Designing a Minibinder for LolB

A phenylalanine sits on a loop of LolB, a bacterial outer-membrane lipoprotein, and offers its oily ring to any partner that can surround it. Nearby lie a second loop and a stretch of β-sheet, and an 86-residue helical minibinder is modelled against all three. Every structure and binding effect here is a computed estimate that experiments have yet to confirm.

The target sequence: MKIFLLTFFLLTLFSCASTNKELISHSGDIIFDQVKSCTGRGLISSVGNFSGNLTFSFMSQNDSSFCQFQDFLGRKVLLLWLTRDSIDAWNLIENKKYSHSSISEIIPVLSVLNPNHLIKFLWGEEIISKQMSVPRQEKIEIKLGKSNPNSSFVDKAIFIDNTNRQELSIKIESRIFNQNYLDLKKYWDIILS

The starting binder: MLSKAEMIDKLLDAAEDAARNPGDPEAERRFEAAKAQAQREYGFDEEFYARVDREQSRRNRENAGRGFRMLTAAQFLRFLEGRLKP

In silico complex, binder last:
Amino acid sequence: MKIFLLTFFLLTLFSCASTNKELISHSGDIIFDQVKSCTGRGLISSVGNFSGNLTFSFMSQNDSSFCQFQDFLGRKVLLLWLTRDSIDAWNLIENKKYSHSSISEIIPVLSVLNPNHLIKFLWGEEIISKQMSVPRQEKIEIKLGKSNPNSSFVDKAIFIDNTNRQELSIKIESRIFNQNYLDLKKYWDIILS
Amino acid sequence: MLSKAEMIDKLLDAAEDAARNPGDPEAERRFEAAKAQAQREYGFDEEFYARVDREQSRRNRENAGRGFRMLTAAQFLRFLEGRLKP
């Protein structure tokens, strides 16, 4: 009977390991062929002459992402839909919608990035700017960072406006890489209604 | 039990303290506790949001030009949209 219990225990451990397989390597080697989507949470905040913050959650797959922003009481205040080259947005407080827009039309402080750069940031990829030779056009510096220097994933972006002594930061607080696609169609349908 | 005005005052004090001290677990704990208390005693309906927004706006006017200002959600969205000026 002890052999049965040991065998059953070993099968349970193997089964748990199989069903809870992590897709994220601690060494930064991700098996991306198995990853279909990424979800997570973060914080966008500002310091300087104006201070404030919103929390957000995101769901991202393929070349599209949906982000929900909340105030400190949990009220939803902004919805963003990102594709590789455009943004749709809904400011829920002022009931103001943006359709098939650019970053500079909706969130100008982030205009140093395109929508695909934002999607890559949500996934923790380093954004390599090719605009090193055009610093005068962009008065906003960007710094990417890692809260844990041993992590392979970027989780912090700081946008610095030296002219106005203002700093905006985006920090990813958690990420989950999933083997399954998410049902994002219902969230796209919200913007169409 | 605090009055609604006193609860909002406590809530905003805790929120501002957490905003001044990001990553401080004690400031975060006090803020989450104040938020939970406000939810239990009053709830977060549209009237409560409006009173919070009014008090935040009042604090911002008093602190204009004096350093720290914690934007309302509406003001923060306007800031992100490039529609809020110093």

The binder's first three helices gather around the target's Phe72 and Leu73. A binder loop runs alongside the target's Phe50 and Ser51, and the fourth helix lies on the sheet. Each candidate makes substitutions in the parent sequence, the best binder so far, and is compared with it. Only an improvement is carried forward.

1. Do phenylalanine 31 to tryptophan, phenylalanine 68 to leucine and leucine 84 to alanine make this binder stickier? No, it is predicted to be far less sticky. In the parent, these residues touch the target's Phe72, Ser51 and Phe50, respectively. The candidate cannot be placed reliably, so we cannot tell whether the bulkier ring or the smaller side chains are responsible.

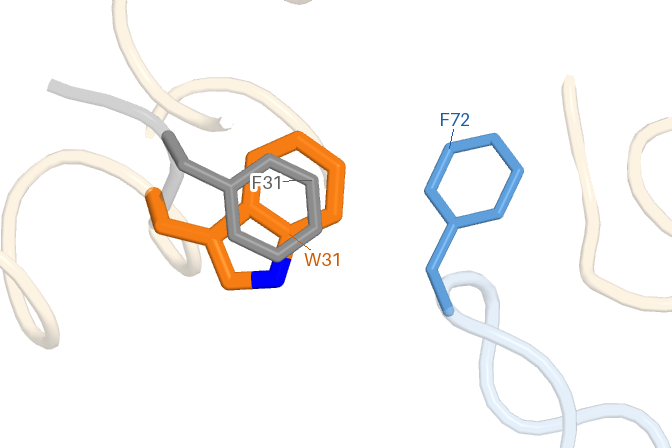
Phenylalanine 31 to tryptophan near the target's Phe72, with the candidate overlaid on the parent's pose, the old side chain gray, the new one orange and the target blue. In every panel, a dashed line is a polar contact in that particular model; the text counts only contacts that most of the models share.

2. If the binder carried alanine 15 to glycine and glutamine 56 to lysine, would binding strengthen? No, it is expected to weaken. Ala15, in the first helix, rests its methyl group against the target's Phe72; glycine loses that contact and may also loosen the helix. Position 56 only grazes the ring either way, while the binder's Lys35 loses its hydrogen bond to the Phe72 backbone.

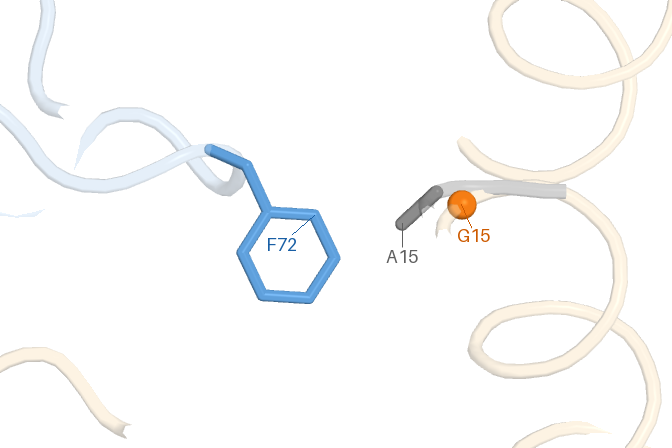
Alanine 15 to glycine beside the target's Phe72.

3. Do leucine 12 to glutamine and leucine 71 to asparagine leave the target more firmly bound? No, far less firmly, by prediction. Position 12 gives up a faint contact with the target's Phe72. In the binder's loop, Asn71 keeps the contacts with the target's Phe50 and Ser51 and even adds a hydrogen bond, but the binder's Lys35, Phe44 and Phe68 lose contacts. Perhaps the leucines support the binder's shape in a way that polar amides cannot.

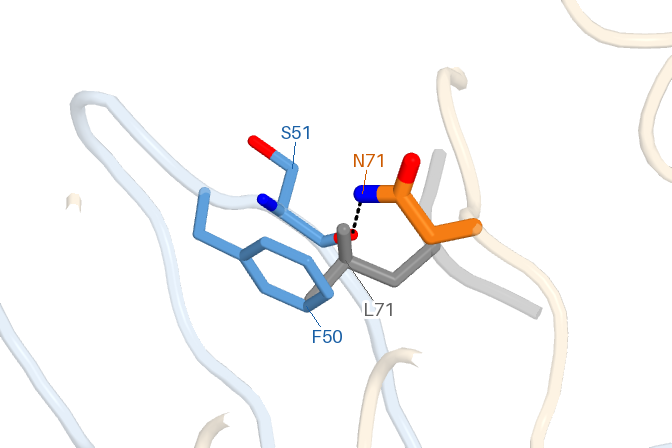
Leucine 71 to asparagine with the target's Phe50 and Ser51.

4. Would arginine 51 to glutamate with arginine 69 to glutamine give a stronger or a weaker candidate? Neither; the two look equivalent in the model. Binder position 51 has no lasting target contact with either charge. Gln69 still touches the target's Phe50 and pairs with the Ser51 backbone, adding a backbone bond to Asn49. Such pairing needs no particular side chain, which probably explains the tolerance.

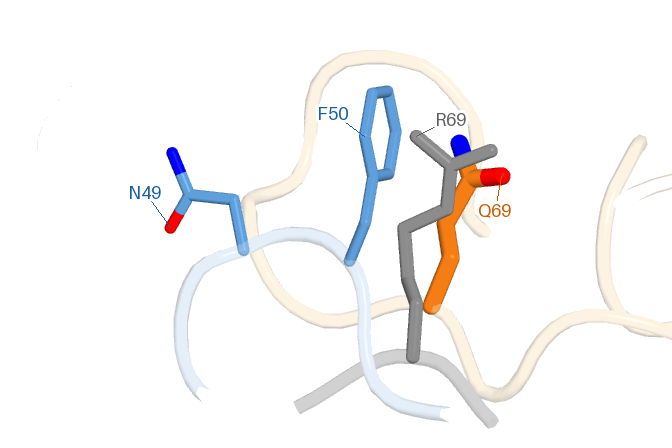
Arginine 69 to glutamine near the target's Asn49 and Phe50.

5. Will the target be held less tightly after alanine 15 to glutamate and valine 52 to alanine? Yes, less tightly, the prediction says. Glu15 still meets the target's Phe72, but brings a charge to a nonpolar ring. Val52, in the third helix, covers both Phe72 and Leu73 of the target, whereas alanine merely brushes Leu73. Either substitution could spoil this oily enclosure.

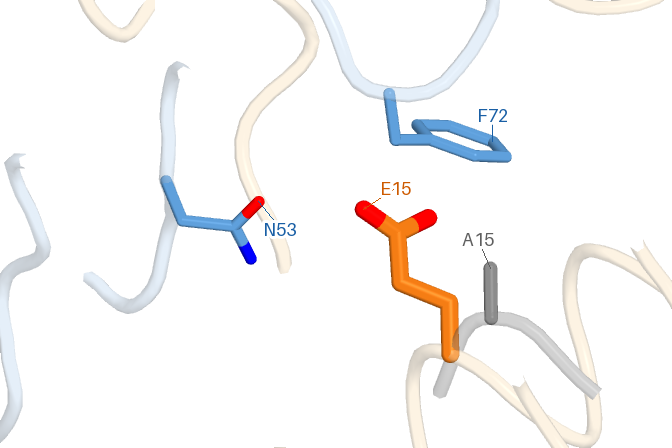
Alanine 15 to glutamate with the target's Asn53 and Phe72.

6. Do alanine 15 to valine and phenylalanine 31 to methionine make the binder stickier? No, it is modelled as about equally sticky. Val15 keeps a nonpolar contact with the target's Phe72, while Met31, in the second helix, loses the one that phenylalanine makes. That contact may be dispensable, or the larger valine may compensate.

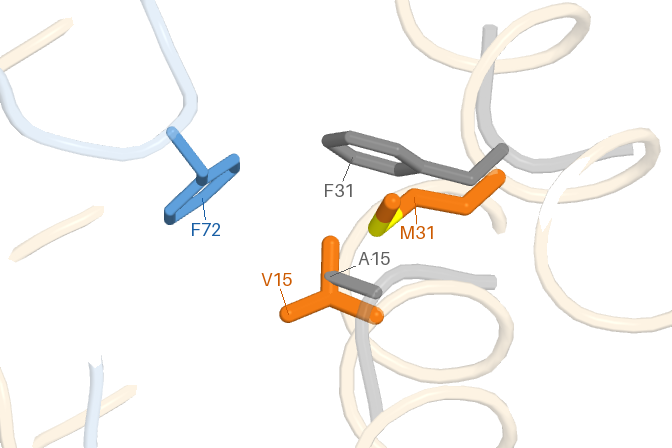
Alanine 15 to valine and phenylalanine 31 to methionine around the target's Phe72.

7. With phenylalanine 44 to tryptophan and phenylalanine 76 to threonine, would binding get stronger? No, it is predicted to weaken sharply. Phe76, in the fourth helix, spreads across the target's Ile44, Ser45, Ser46, Gly52, Asn53 and Leu54. A glycine leaves room on a sheet for a flat ring, and little threonine reaches only Gly52 and Leu54. Trp44 also loses contact with the target's Leu73, so the cost may be shared.

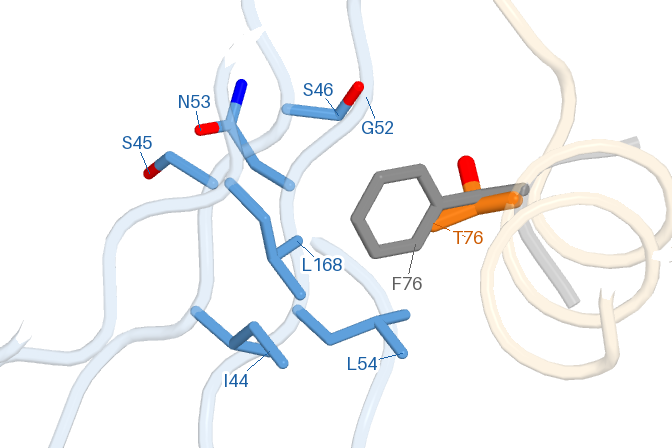
Phenylalanine 76 to threonine over the target's Ile44, Ser46, Gly52 and Leu54.

8. Is the target bound more firmly after tyrosine 49 to phenylalanine and phenylalanine 76 to aspartate? No, much less firmly in the prediction, which finds no dependable arrangement for the pair. The parent's Tyr49 lies against the target's Leu73 and Arg75, and phenylalanine removes only its hydroxyl. Asp76 is the likelier cause, since it would put a small, charged group where a broad ring covers the sheet.

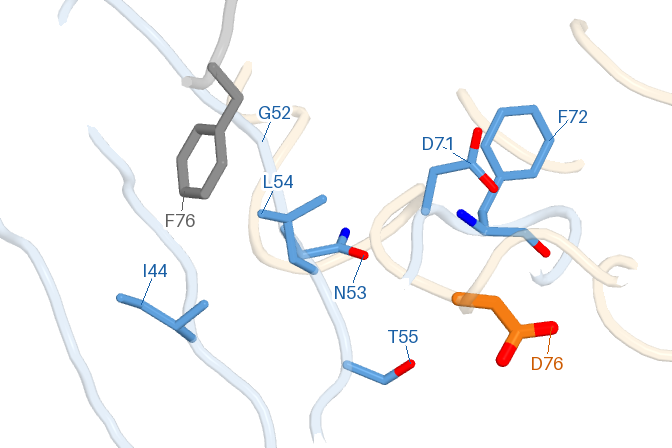
Phenylalanine 76 to aspartate, overlaid on the parent's pose, near the target's Ile44, Gly52, Asn53 and Leu54.

9. Would lysine 4 to methionine, proline 22 to arginine and arginine 69 to glutamine yield a stronger or a weaker binder? Neither, as computed. Position 4 stays out of the interface, Arg22 newly reaches the target's Val47, and Gln69 again pairs with the target's Asn49 and Ser51 backbone. The binder's Ala15 and Val52 slip away from the target's Phe72, so gains and losses may cancel.

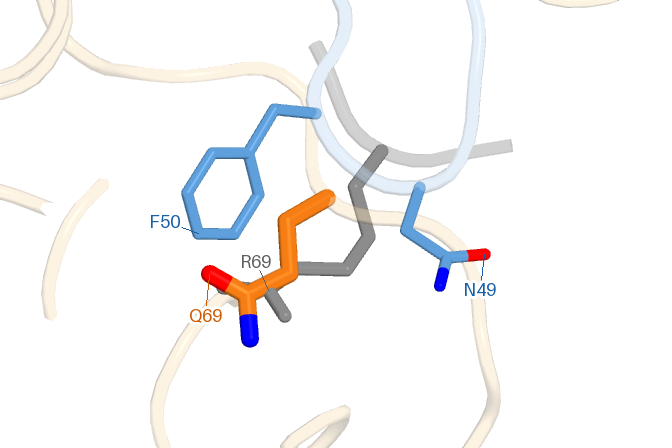
Arginine 69 to glutamine beside the target's Asn49 and Phe50.

10. Will leucine 12 to phenylalanine and leucine 77 to methionine loosen the hold on the target? Yes, the predicted hold is much looser. Phe12 gains contact with the target's Phe72, but its binder neighbour Leu11 loses it. In the fourth helix, Leu77 nestles against the target's Val77, Leu78 and Ile93, and methionine misses Ile93. Branched leucine may fit that patch better, though these modest shifts hardly explain so large a drop.

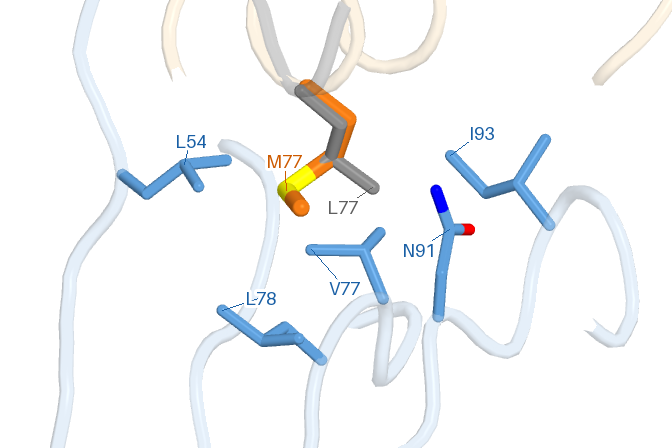
Leucine 77 to methionine among the target's Leu54, Val77, Leu78, Asn91 and Ile93.

11. Do leucine 11 to valine, alanine 19 to glutamate and leucine 84 to tyrosine make the binder stickier? Yes, it is predicted to be stickier. Ala19, in the first helix, has no steady contact, whereas the longer, polar glutamate reaches the target's Ser51 and Asn53 and hydrogen-bonds to both. Tyr84 keeps the contact with the target's Phe50, now using an aromatic ring, while Val11 draws back from the target's Phe72 and Leu73. Glu19 is a plausible contributor, but its effect is not isolated. All three substitutions enter the parent sequence.

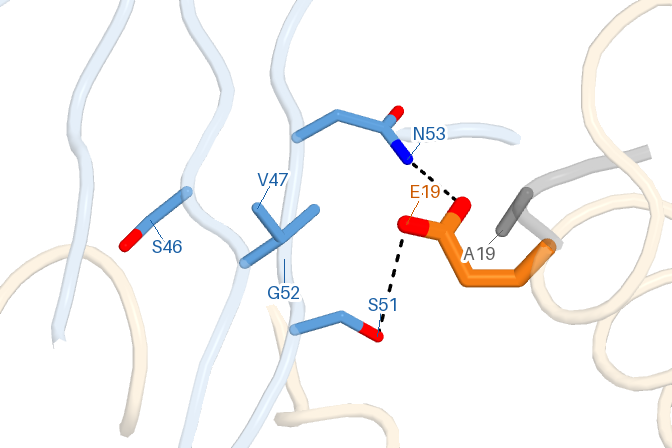
Alanine 19 to glutamate near the target's Ser51, Gly52 and Asn53.

12. If this parent carried aspartate 53 to glutamate and glutamine 56 to methionine, would binding strengthen? No, it is expected to weaken greatly, and the model cannot settle on a placement. In the third helix, Asp53 forms a salt bridge with the target's Arg75, and Gln56 skims the target's Phe72. Glutamate keeps the charge but adds length, which might upset the bridge; without reliable contacts, that remains a guess.

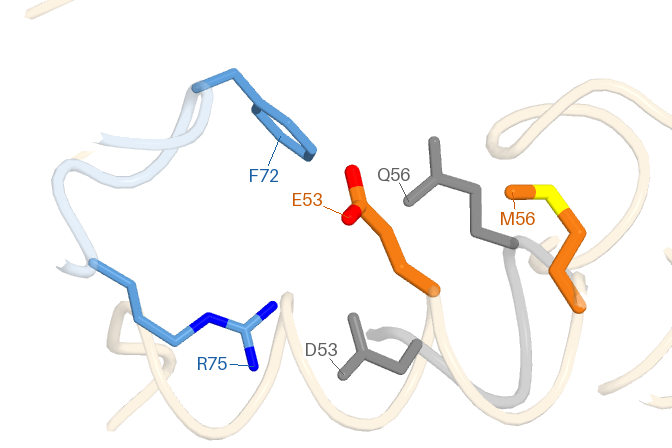
Aspartate 53 to glutamate and glutamine 56 to methionine, overlaid on the parent's pose, with the target's Phe72 and Arg75.

13. Do phenylalanine 48 to tyrosine and phenylalanine 79 to proline leave the target more firmly bound? No, far less firmly, as modelled. Tyr48 loses the parent's contact with the target's Leu73. Phe79 touches the target's Ser46, Phe50 and Gln166, whereas proline only grazes the target's Pro108. Lacking a backbone hydrogen to donate, proline probably also distorts the fourth helix, and the binder's Leu77 does lose the target's Ile93.

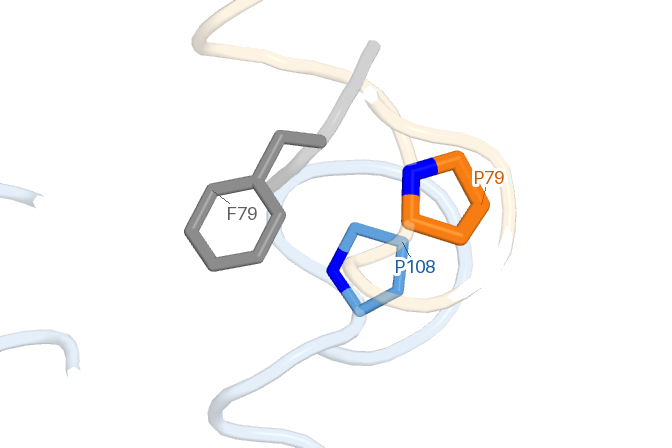
Phenylalanine 79 to proline near the target's Pro108, with the parent overlaid on the candidate's pose.

14. Would phenylalanine 76 to tyrosine with arginine 78 to glutamine be a stronger or a weaker candidate? Weaker, the computation suggests. Tyr76 gains hydrogen bonds to the target's Ser46 but loses contact with the target's Ile44, and the binder's Phe79 and Leu80 each shed a contact. Gln78 trades a salt bridge with the target's Glu94 for a hydrogen bond. Both poorer packing and the missing charge could contribute.

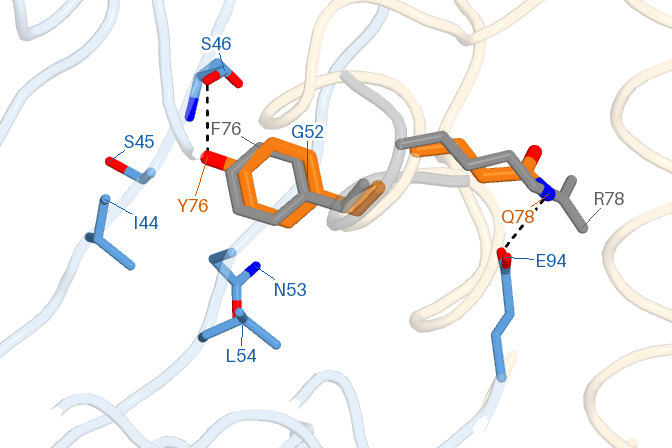
Phenylalanine 76 to tyrosine and arginine 78 to glutamine, with the target's Ile44, Ser46, Leu54 and Glu94.

15. Will the target be bound less tightly after methionine 70 to phenylalanine and alanine 74 to glycine? No, more tightly, by prediction. Met70, in the binder's loop, only brushes the target's Ser51 and Phe72, while the broader phenylalanine settles against Gly52 and Phe72. Position 74 makes slight contact with the target's Ile93 either way. The new ring is the likelier source of the gain, which comes even though the binder's Glu19 loses its hydrogen bond to the target's Ser51. Both substitutions join the parent sequence.

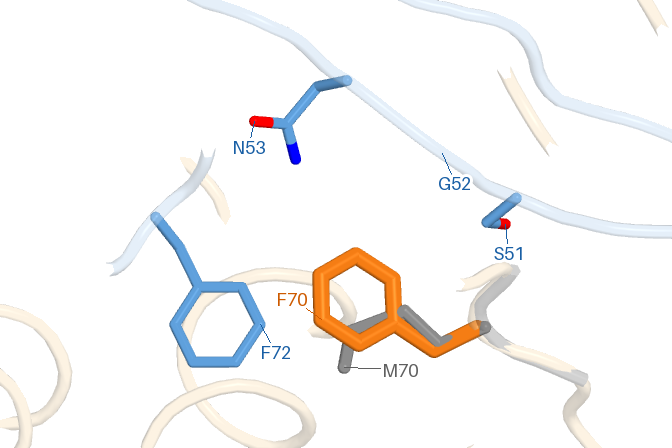
Methionine 70 to phenylalanine with the target's Ser51, Gly52, Asn53 and Phe72.

16. Do glutamate 19 to glutamine and phenylalanine 76 to tyrosine make the binder stickier? No, it is predicted to be less sticky. Gln19 preserves the contacts with the target's Ser51 and Asn53. Tyr76 again bonds to the target's Ser46 and leaves Ile44, which the binder's Leu80 now loses too. Tyrosine never appears alone, but two similar outcomes suggest that its hydroxyl costs more in fit than it returns in hydrogen bonds.

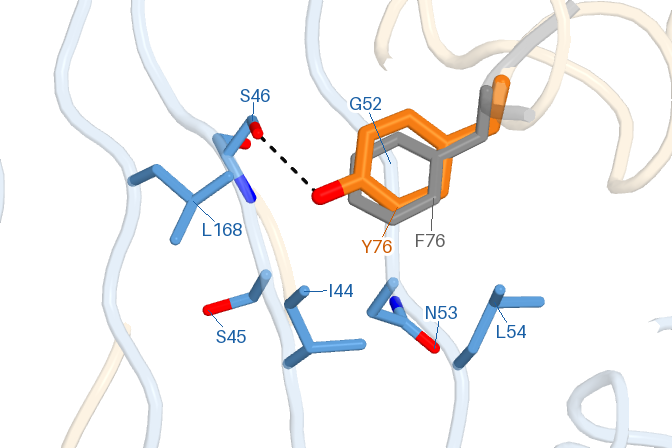
Phenylalanine 76 to tyrosine over the target's Ile44, Ser46, Gly52 and Leu54.

The best design is candidate 15, which differs from the start by Val11, Glu19, Phe70, Gly74 and Tyr84. It is predicted to bind far better than the starting binder, and its interface is modelled with confidence.

The final sequence: MLSKAEMIDKVLDAAEDAERNPGDPEAERRFEAAKAQAQREYGFDEEFYARVDREQSRRNRENAGRGFRFLTAGQFLRFLEGRYKP

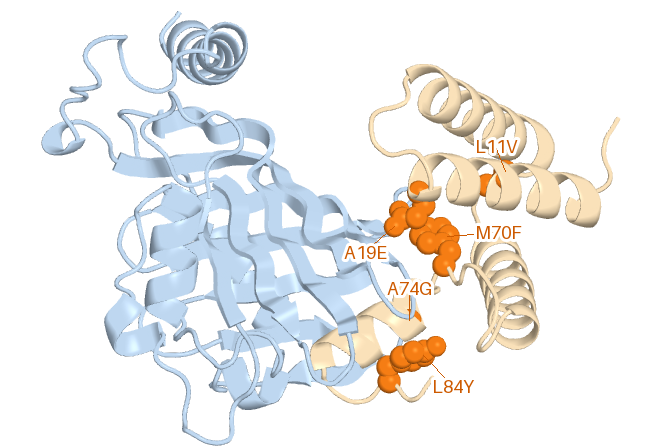
The final complex, with the target pale blue, the binder pale orange and the side chains that differ from the start as orange spheres.

So what does LolB want from a binder? Around the target's Phe72 and Leu73, the predictions favor a nonpolar enclosure: alanine or valine at binder position 15, Leu12, Val52, and phenylalanines at 44, 48 and 70. Along the target's Phe50 to Asn53, they favor backbone pairing through binder positions 69 and 71, with some freedom at 69, leucine at 71, and the combination that includes Glu19 and Tyr84. On the sheet, they favor an intact fourth helix presenting Phe76, Leu77, Phe79 and Leu80. At the edges, the preferred design keeps Asp53 opposite the target's Arg75, Arg78 and Arg83 opposite the target's Glu94, and Glu81 bonded to the target's Asn91 and Tyr98.

Because the substitutions come in groups, the cautions are inferences. The predictions disfavor small, charged or hydroxyl-bearing replacements for the binder's Phe76, proline in the fourth helix, glycine or glutamate at position 15, and extra hydrogen bonds that come at the expense of close nonpolar packing.